Recognition of a GNAT family acetyltransferase by a helical minibinder

A glutamate on a loop near the N terminus stands out in this site on a GNAT family N-acetyltransferase from Bacillales. The starting design, a 66-residue minibinder, surrounds its carboxylate with hydrogen bond donors. All structures and outcomes here are computed, and none has been checked by experiment.

Target sequence: MIRQFEVNDIDAVQQMNAAEGWDNLVVRHEQTLAAWLNSESYVFIEDEQVVGCARAITDGHVSLYLCELITHRNYRGRGIAKALIEHIHQLYPTTRMELLATNDSKGYYGKSFRPFYGFRRTFGE

Starting binder sequence: NNRAPLMDAFLRMRVERFIRDQLETYGGKLSDEEIVERVLQRFPKPAGNPFFRAEVEALLREVKAE

This is the structural model for those sequences.
Amino acid sequence: MIRQFEVNDIDAVQQMNAAEGWDNLVVRHEQTLAAWLNSESYVFIEDEQVVGCARAITDGHVSLYLCELITHRNYRGRGIAKALIEHIHQLYPTTRMELLATNDSKGYYGKSFRPFYGFRRTFGE
Amino acid sequence: NNRAPLMDAFLRMRVERFIRDQLETYGGKLSDEEIVERVLQRFPKPAGNPFFRAEVEALLREVKAE
Repeated sequence: MIRQFEVNDIDAVQQMNAAEGWDNLVVRHEQTLAAWLNSESYVFIEDEQVVGCARAITDGHVSLYLCELITHRNYRGRGIAKALIEHIHQLYPTTRMELLATNDSKGYYGKSFRPFYGFRRTFGE
Repeated sequence: NNRAPLMDAFLRMRVERFIRDQLETYGGKLSDEEIVERVLQRFPKPAGNPFFRAEVEALLREVKAE
């Protein structure tokens, strides 16, 4: 079952962020919560627990950036990530969905996304 | 209803969708007041506007009247 993120889901989201090694999100809890409250944020519920989550930012019309997509490590290989992607894009079907893949995830995304060339810059660089 | 909404169209769509998700996920287990409180927690920035709650209450009534 997919539903929108609720405030009480934040601890489960942060547990999954920690498991991915995204310690900056875990340490900056209030910034992470604010990001999840101000984004198109969804959770996948199974066995009465959050086992997947996704956060996207969008203008609703042209652009959608998938910021985080995480499946609980004990629930991988069940199509949860695909279900979250389809759910979010189906809500904003006129948008281009874009993301930054890791070396470990680029093979997964390459099956259904066209690769493109991007740049990243942190403030002060 | 001829009252102009205080929410812009994009915010209204997102709030309406959240209300529908609450009704679908929890069925009849939540009171209207509980749903409104959950909306205010989910959208804290517009919840600072004192008229936002009334708009959410009106939207919840519209959704339930379908």

That glutamate is target E6, met by binder Q22, Y26 and R38. The binder's first helix also runs past target R3, Q4, E40, L91 and Y92, while its second and third helices approach target L37. Mutations are always in the binder, and each variant is compared with the parent, the best design so far.

The first variant is T25N+R38K+Q41E+K45I. In the parent, T25 rests against target R3, R38 forms a salt bridge with target E6, Q41 grazes target V7 and L37, and K45 has no lasting partner. The variant comes out ahead in the prediction and becomes the parent. K38 keeps the salt bridge, N25 and E41 make only glancing contact, I45 settles against target N38, and binder F10 gains contact with target D59. The added packing may explain the gain, but no single mutation can be credited.

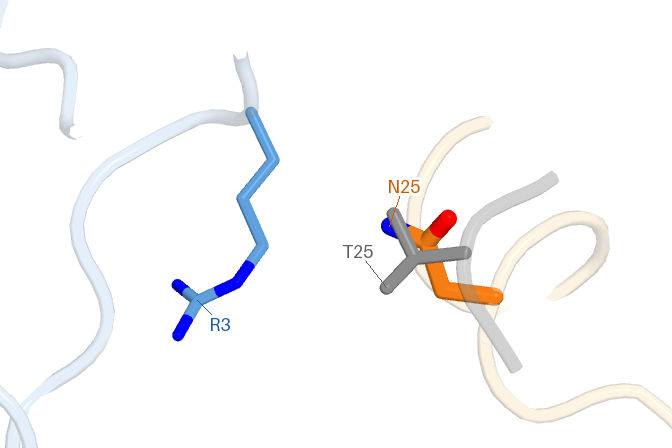
T25N beside target R3, with the old side chain gray, the new one orange and target residues blue. These views use one predicted model apiece and draw its polar contacts as dashes; the text counts only contacts that most of the models share.

F18D+D21N+N25D+R42E alters F18, which lies against target Q4 and E6; D21, hydrogen bonded to Q4; N25, at the edge of target R3; and R42, which bonds to the backbone of target F5, L37 and S39. Predicted affinity decreases sharply. No reliable complex emerges, plausibly because hydrogen bonds are lost while negative charge accumulates near E6.

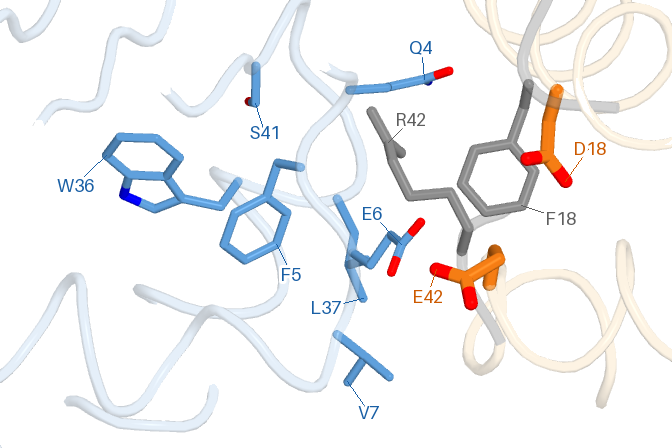
R42E and F18D near target Q4, F5, E6 and L37.

F18R+D21R+N25D+Y26R changes the same first-helix residues facing target R3, Q4 and E6, together with Y26, which lies against E6 and hydrogen bonds to it. This variant comes out far behind in the prediction, and its position on the target is uncertain. Arginines might complement E6, but these probably crowd the site and repel R3.

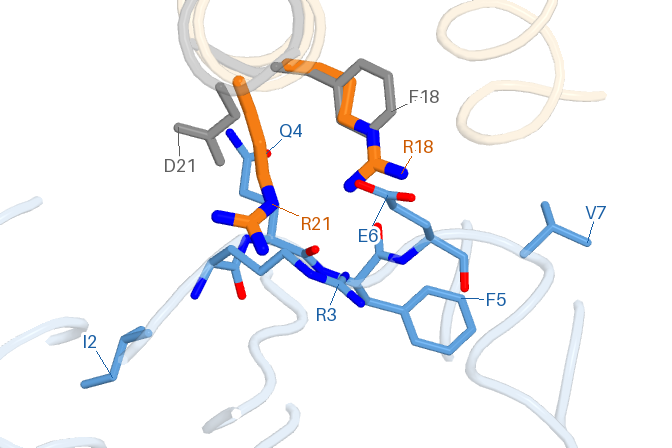
F18R and D21R overlaid on the parent's pose, near target R3, Q4 and E6.

F18N on its own replaces the ring covering target Q4 and E6 with a small amide. The predicted effect is negative. N18 hydrogen bonds to Q4, but binder R17 and D21 each lose a bond to that residue, and binder Q22 loses its bond to E6. The ring seems to hold the neighboring polar groups in register.

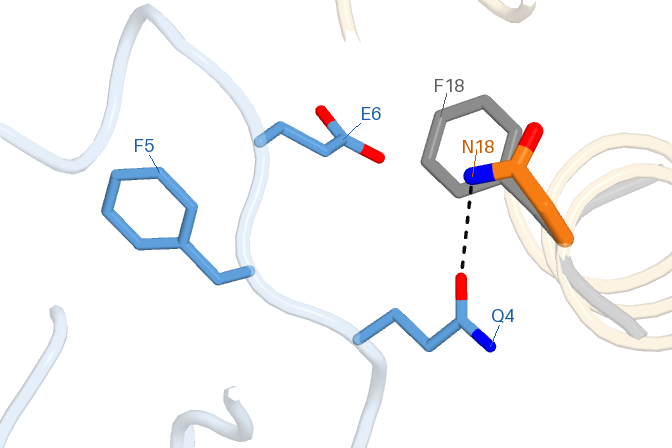
F18N beside target Q4, F5 and E6.

R17A shortens a first-helix arginine that pairs with target E40, lies along target Q4 and L91, and hydrogen bonds to target Y92. The mutation is expected to reduce affinity greatly, and the binder finds no convincing placement. Alanine presumably replaces neither the charged tip nor the long stem that spans this surface.

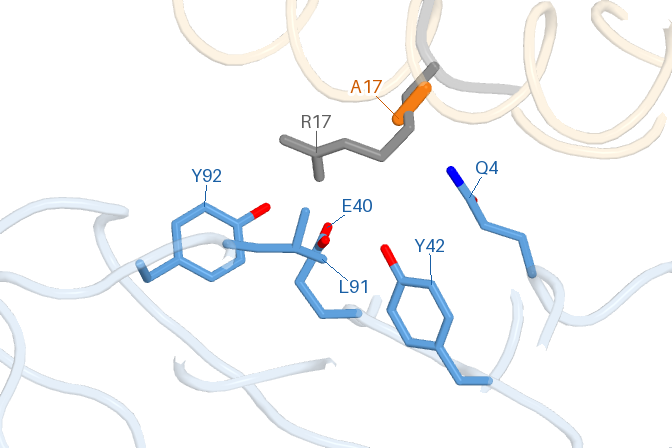
R17A among target Q4, E40, L91 and Y92.

A4G removes a methyl group from the binder's N-terminal loop, where alanine has no persistent contact with the target. It is predicted to be harmless but brings no gain, so the parent stays. Glycine is equally detached, which probably accounts for the indifference.

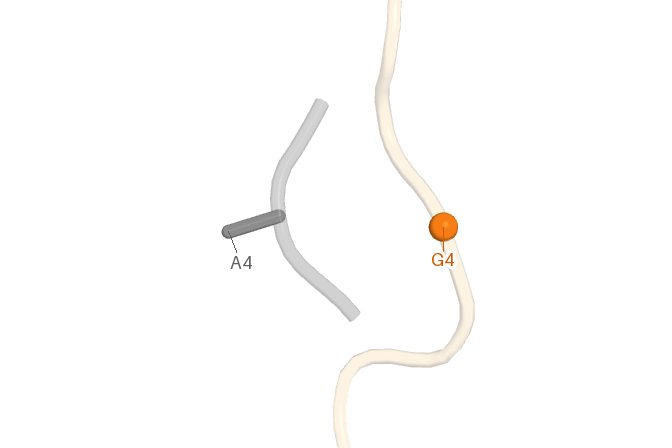
A4G, with the parent overlaid on the new pose and no target residue nearby.

N2R puts a positive charge in the same loop, replacing an asparagine that has no regular target partner. Predicted affinity is essentially unchanged, and the mutation is not kept. The arginine finds no partner either, apparently lying too far from the target's acidic groups.

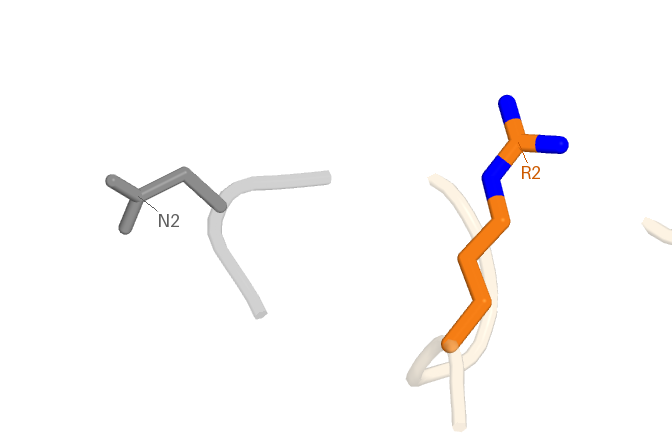
N2R, with the parent overlaid on the new pose and the target out of range.

F18I offers target Q4 and E6 a branched aliphatic side chain in place of the aromatic one that rests on them. It is predicted to be very harmful, leaving no well-defined binding mode. Taken with F18N, this suggests that the ring's size and flat shape matter, and that hydrophobicity alone is insufficient.

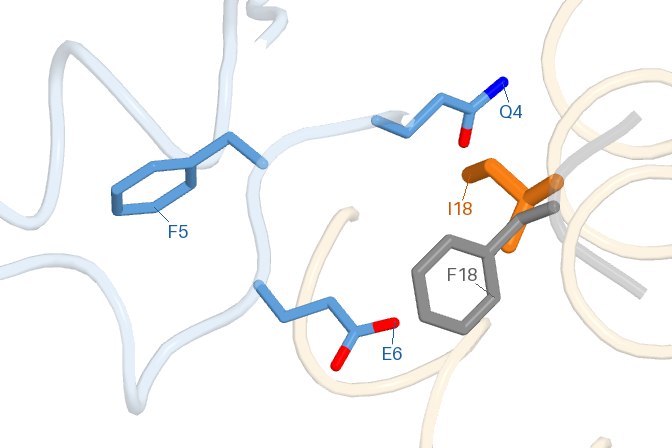
F18I next to target Q4, F5 and E6.

D21F exchanges the first-helix aspartate, hydrogen bonded to the backbone and side chain of target Q4, for a ring. The variant comes out behind in the prediction. F21 leans on target M1 and R3, and binder R17 gains a bond to target Y42, but binder Y26 loses its hold on E6. The new packing apparently fails to repay the disturbed polar contacts.

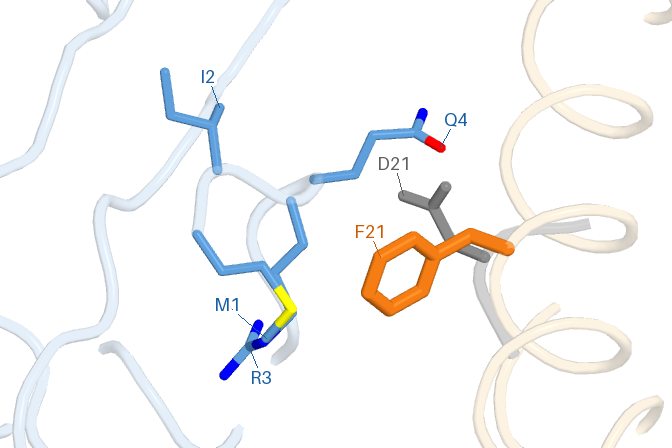
D21F alongside target M1, R3 and Q4.

R42F replaces the second-helix arginine that nestles against target F5 and L37 and bonds to their backbone and that of S39. The predicted effect is strongly negative, with no dependable bound arrangement. A phenyl ring offers bulk but cannot donate hydrogen bonds to backbone carbonyls, the likely requirement here.

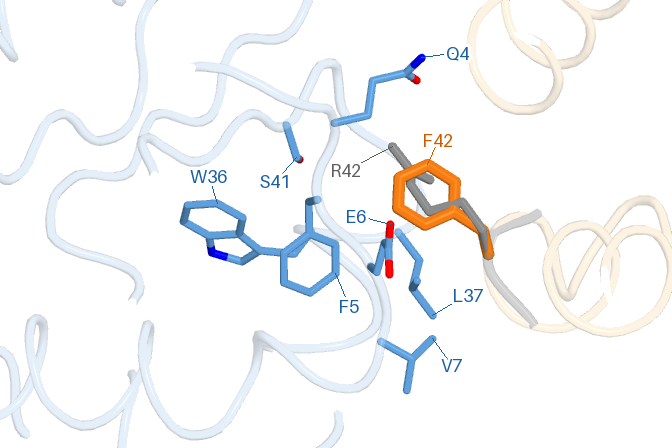
R42F overlaid on the parent's pose, near target F5, W36 and L37.

Q22Y substitutes a phenol for the first-helix amide that hydrogen bonds to target E6. Predicted affinity decreases steeply, and the model cannot place the binder with confidence. Tyrosine is also a donor, but its rigid ring may not fit among the binder residues already gathered around E6.

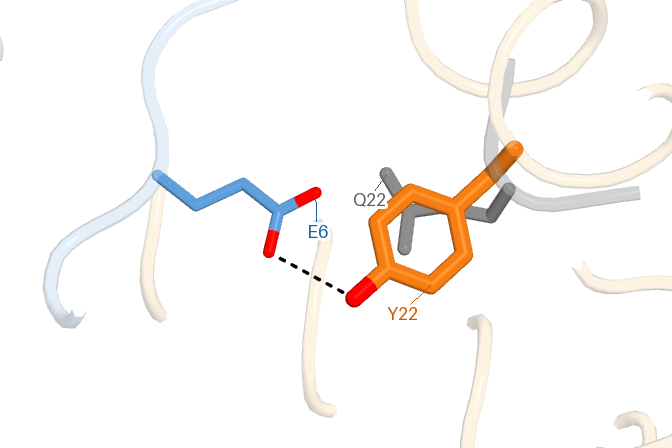
Q22Y beside target E6.

F10I+R14L+R17V+Y26L makes the first helix more aliphatic. In the parent, F10 covers target D59, G60 and Y92, R14 and R17 pair with target E40, and Y26 bonds to target E6. The combination is expected to reduce affinity severely. No trustworthy complex forms, possibly because both glutamates lose partners, although R17A suggests that losing R17 could suffice.

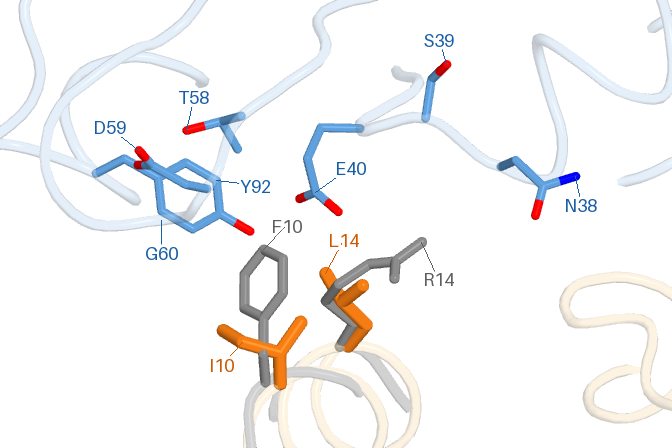
F10I and R14L overlaid on the parent's pose, near target E40, D59, G60 and Y92.

D21L swaps the aspartate bonded to target Q4 for a nonpolar residue of similar shape. It comes out far behind in the prediction, without a settled orientation. Leucine, like phenylalanine, cannot make the side-chain hydrogen bonds, and it may also lack the ring's partial compensation against target M1 and R3.

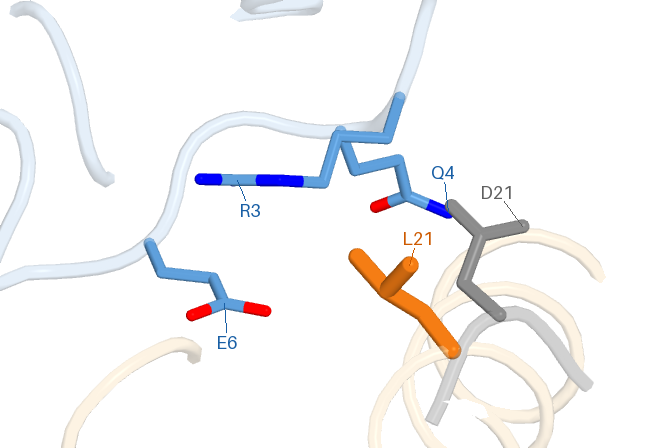
D21L near target R3, Q4 and E6.

R14L+R17V+D21Q+Y26K changes the arginines paired with target E40, the aspartate on target Q4 and the tyrosine on target E6. The set is predicted to be highly harmful. The complex is too uncertain for its contacts to be read, but the result fits the earlier sensitivity of binder positions 17 and 21.

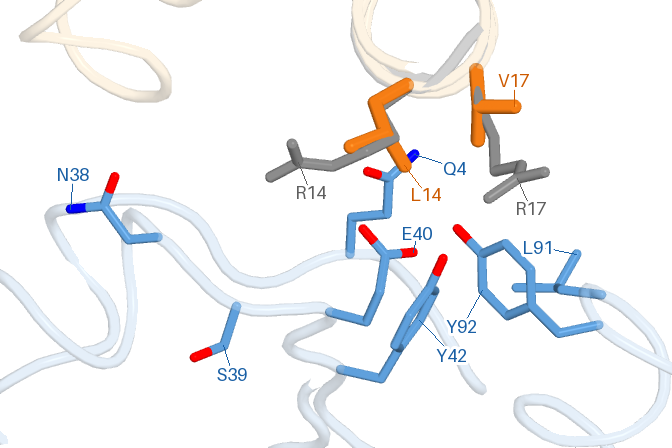
R14L and R17V overlaid on the parent's pose, near target E40, L91 and Y92.

M7E introduces an acid in the binder's N-terminal loop, where methionine makes no sustained contact with the target. Predicted affinity increases, and this variant becomes the parent. E7 also stays clear of the target, so the contacts do not explain the gain.

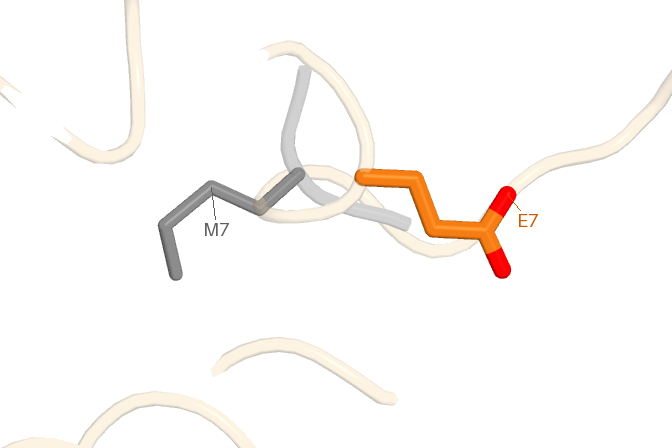
M7E, with the previous parent overlaid on the new pose and no target residue close by.

N25T+Y26R+K38R+I45K restores three starting residues and replaces the tyrosine bonded to target E6. In the parent, N25 brushes target M1 and R3, K38 pairs with E6, and I45 rests on target N38. The predicted effect is negative. R26 and R38 both form salt bridges with E6 and T25 meets M1, but R26 sits near the positive R3, and K45 only skims N38. Repulsion and lost packing may outweigh the added ion pair, though their effects cannot be separated.

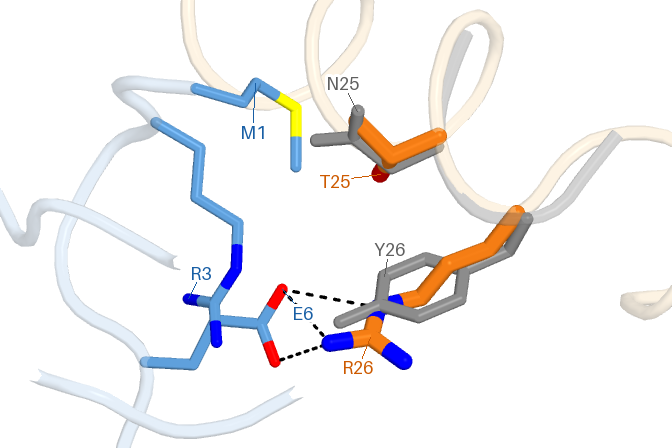
Y26R and N25T beside target M1, R3 and E6.

Q22K places a flexible, positively charged side chain where glutamine hydrogen bonds to target E6. The mutation is expected to enhance affinity and is carried forward. K22 lies along E6, forms a salt bridge with it and bonds to the backbone of target Q4. Binder R14 and R17 gain bonds to the backbone of target S39 and L91, respectively, while R17 gives up its E40 salt bridge and Q4 bond, and binder F18 leaves E6. Lysine probably fits where tyrosine cannot, and its new interactions seem to outweigh the nearby charge of target R3.

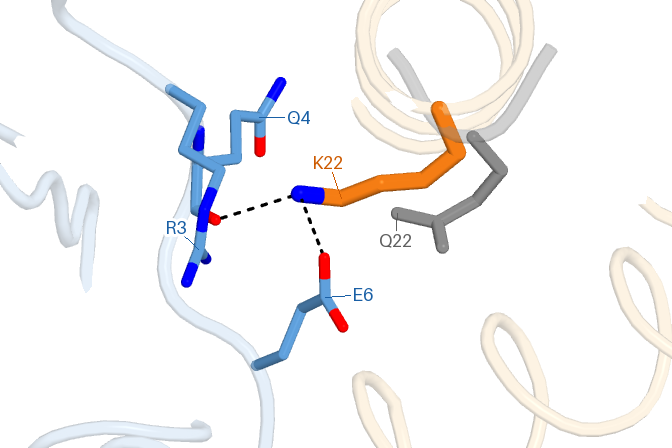
Q22K among target R3, Q4 and E6.

P44A replaces the third-helix proline that sits against target L37. The variant comes out far behind in the prediction and is dropped. A44 has no stable target contact, although binder F18 and K38 gain packing on E6. Proline likely provides a nonpolar fit to L37 and may also fix the local backbone shape.

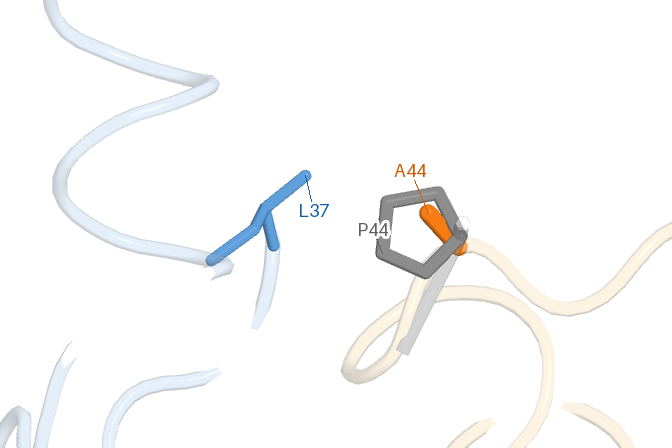
P44A beside target L37.

The best design overall carries M7E+Q22K+T25N+R38K+Q41E+K45I. It comes out far ahead of the starting design in the prediction, with a confidently modelled interface.

Final binder sequence: NNRAPLEDAFLRMRVERFIRDKLENYGGKLSDEEIVEKVLERFPIPAGNPFFRAEVEALLREVKAE

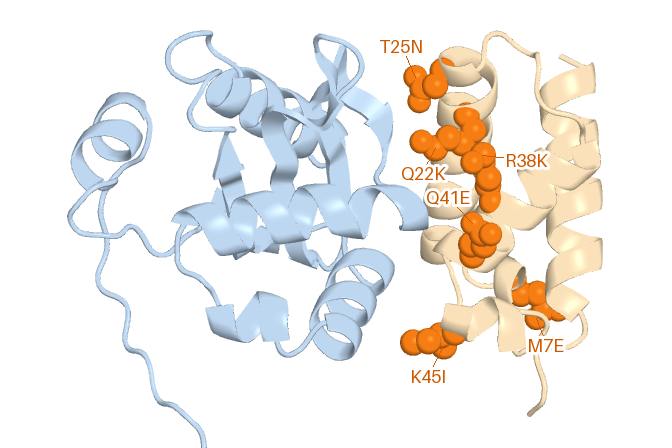
The final complex, with the target pale blue, the binder pale orange and side chains that differ from the start as orange spheres.

Against this target, the predictions favor well-placed polar groups supported by close packing. Target E6 is best met by lysine at binder position 22, accompanied by Y26 and a positive residue at 38. The target's exposed backbone calls for aspartate at 21, facing Q4, and arginine at 42, facing F5, L37 and S39. Arginine is also favored at 17, against target L91 and Y92, as are phenylalanine at 18 on Q4 and proline at 44 on L37. Binder F10 and M13 cover Y92 and binder R14 pairs with target E40, though none is tested alone. Glutamate at 7 is favored for reasons the contacts do not reveal.

The predictions argue against nonpolar replacements at binder positions 17, 21 and 42, a small or branched residue at 18, a bulky ring at 22 and alanine at 44. Less directly, the combined mutations caution against positive charge at 26, close to target R3, and against making the first helix's binding face broadly acidic, basic or aliphatic.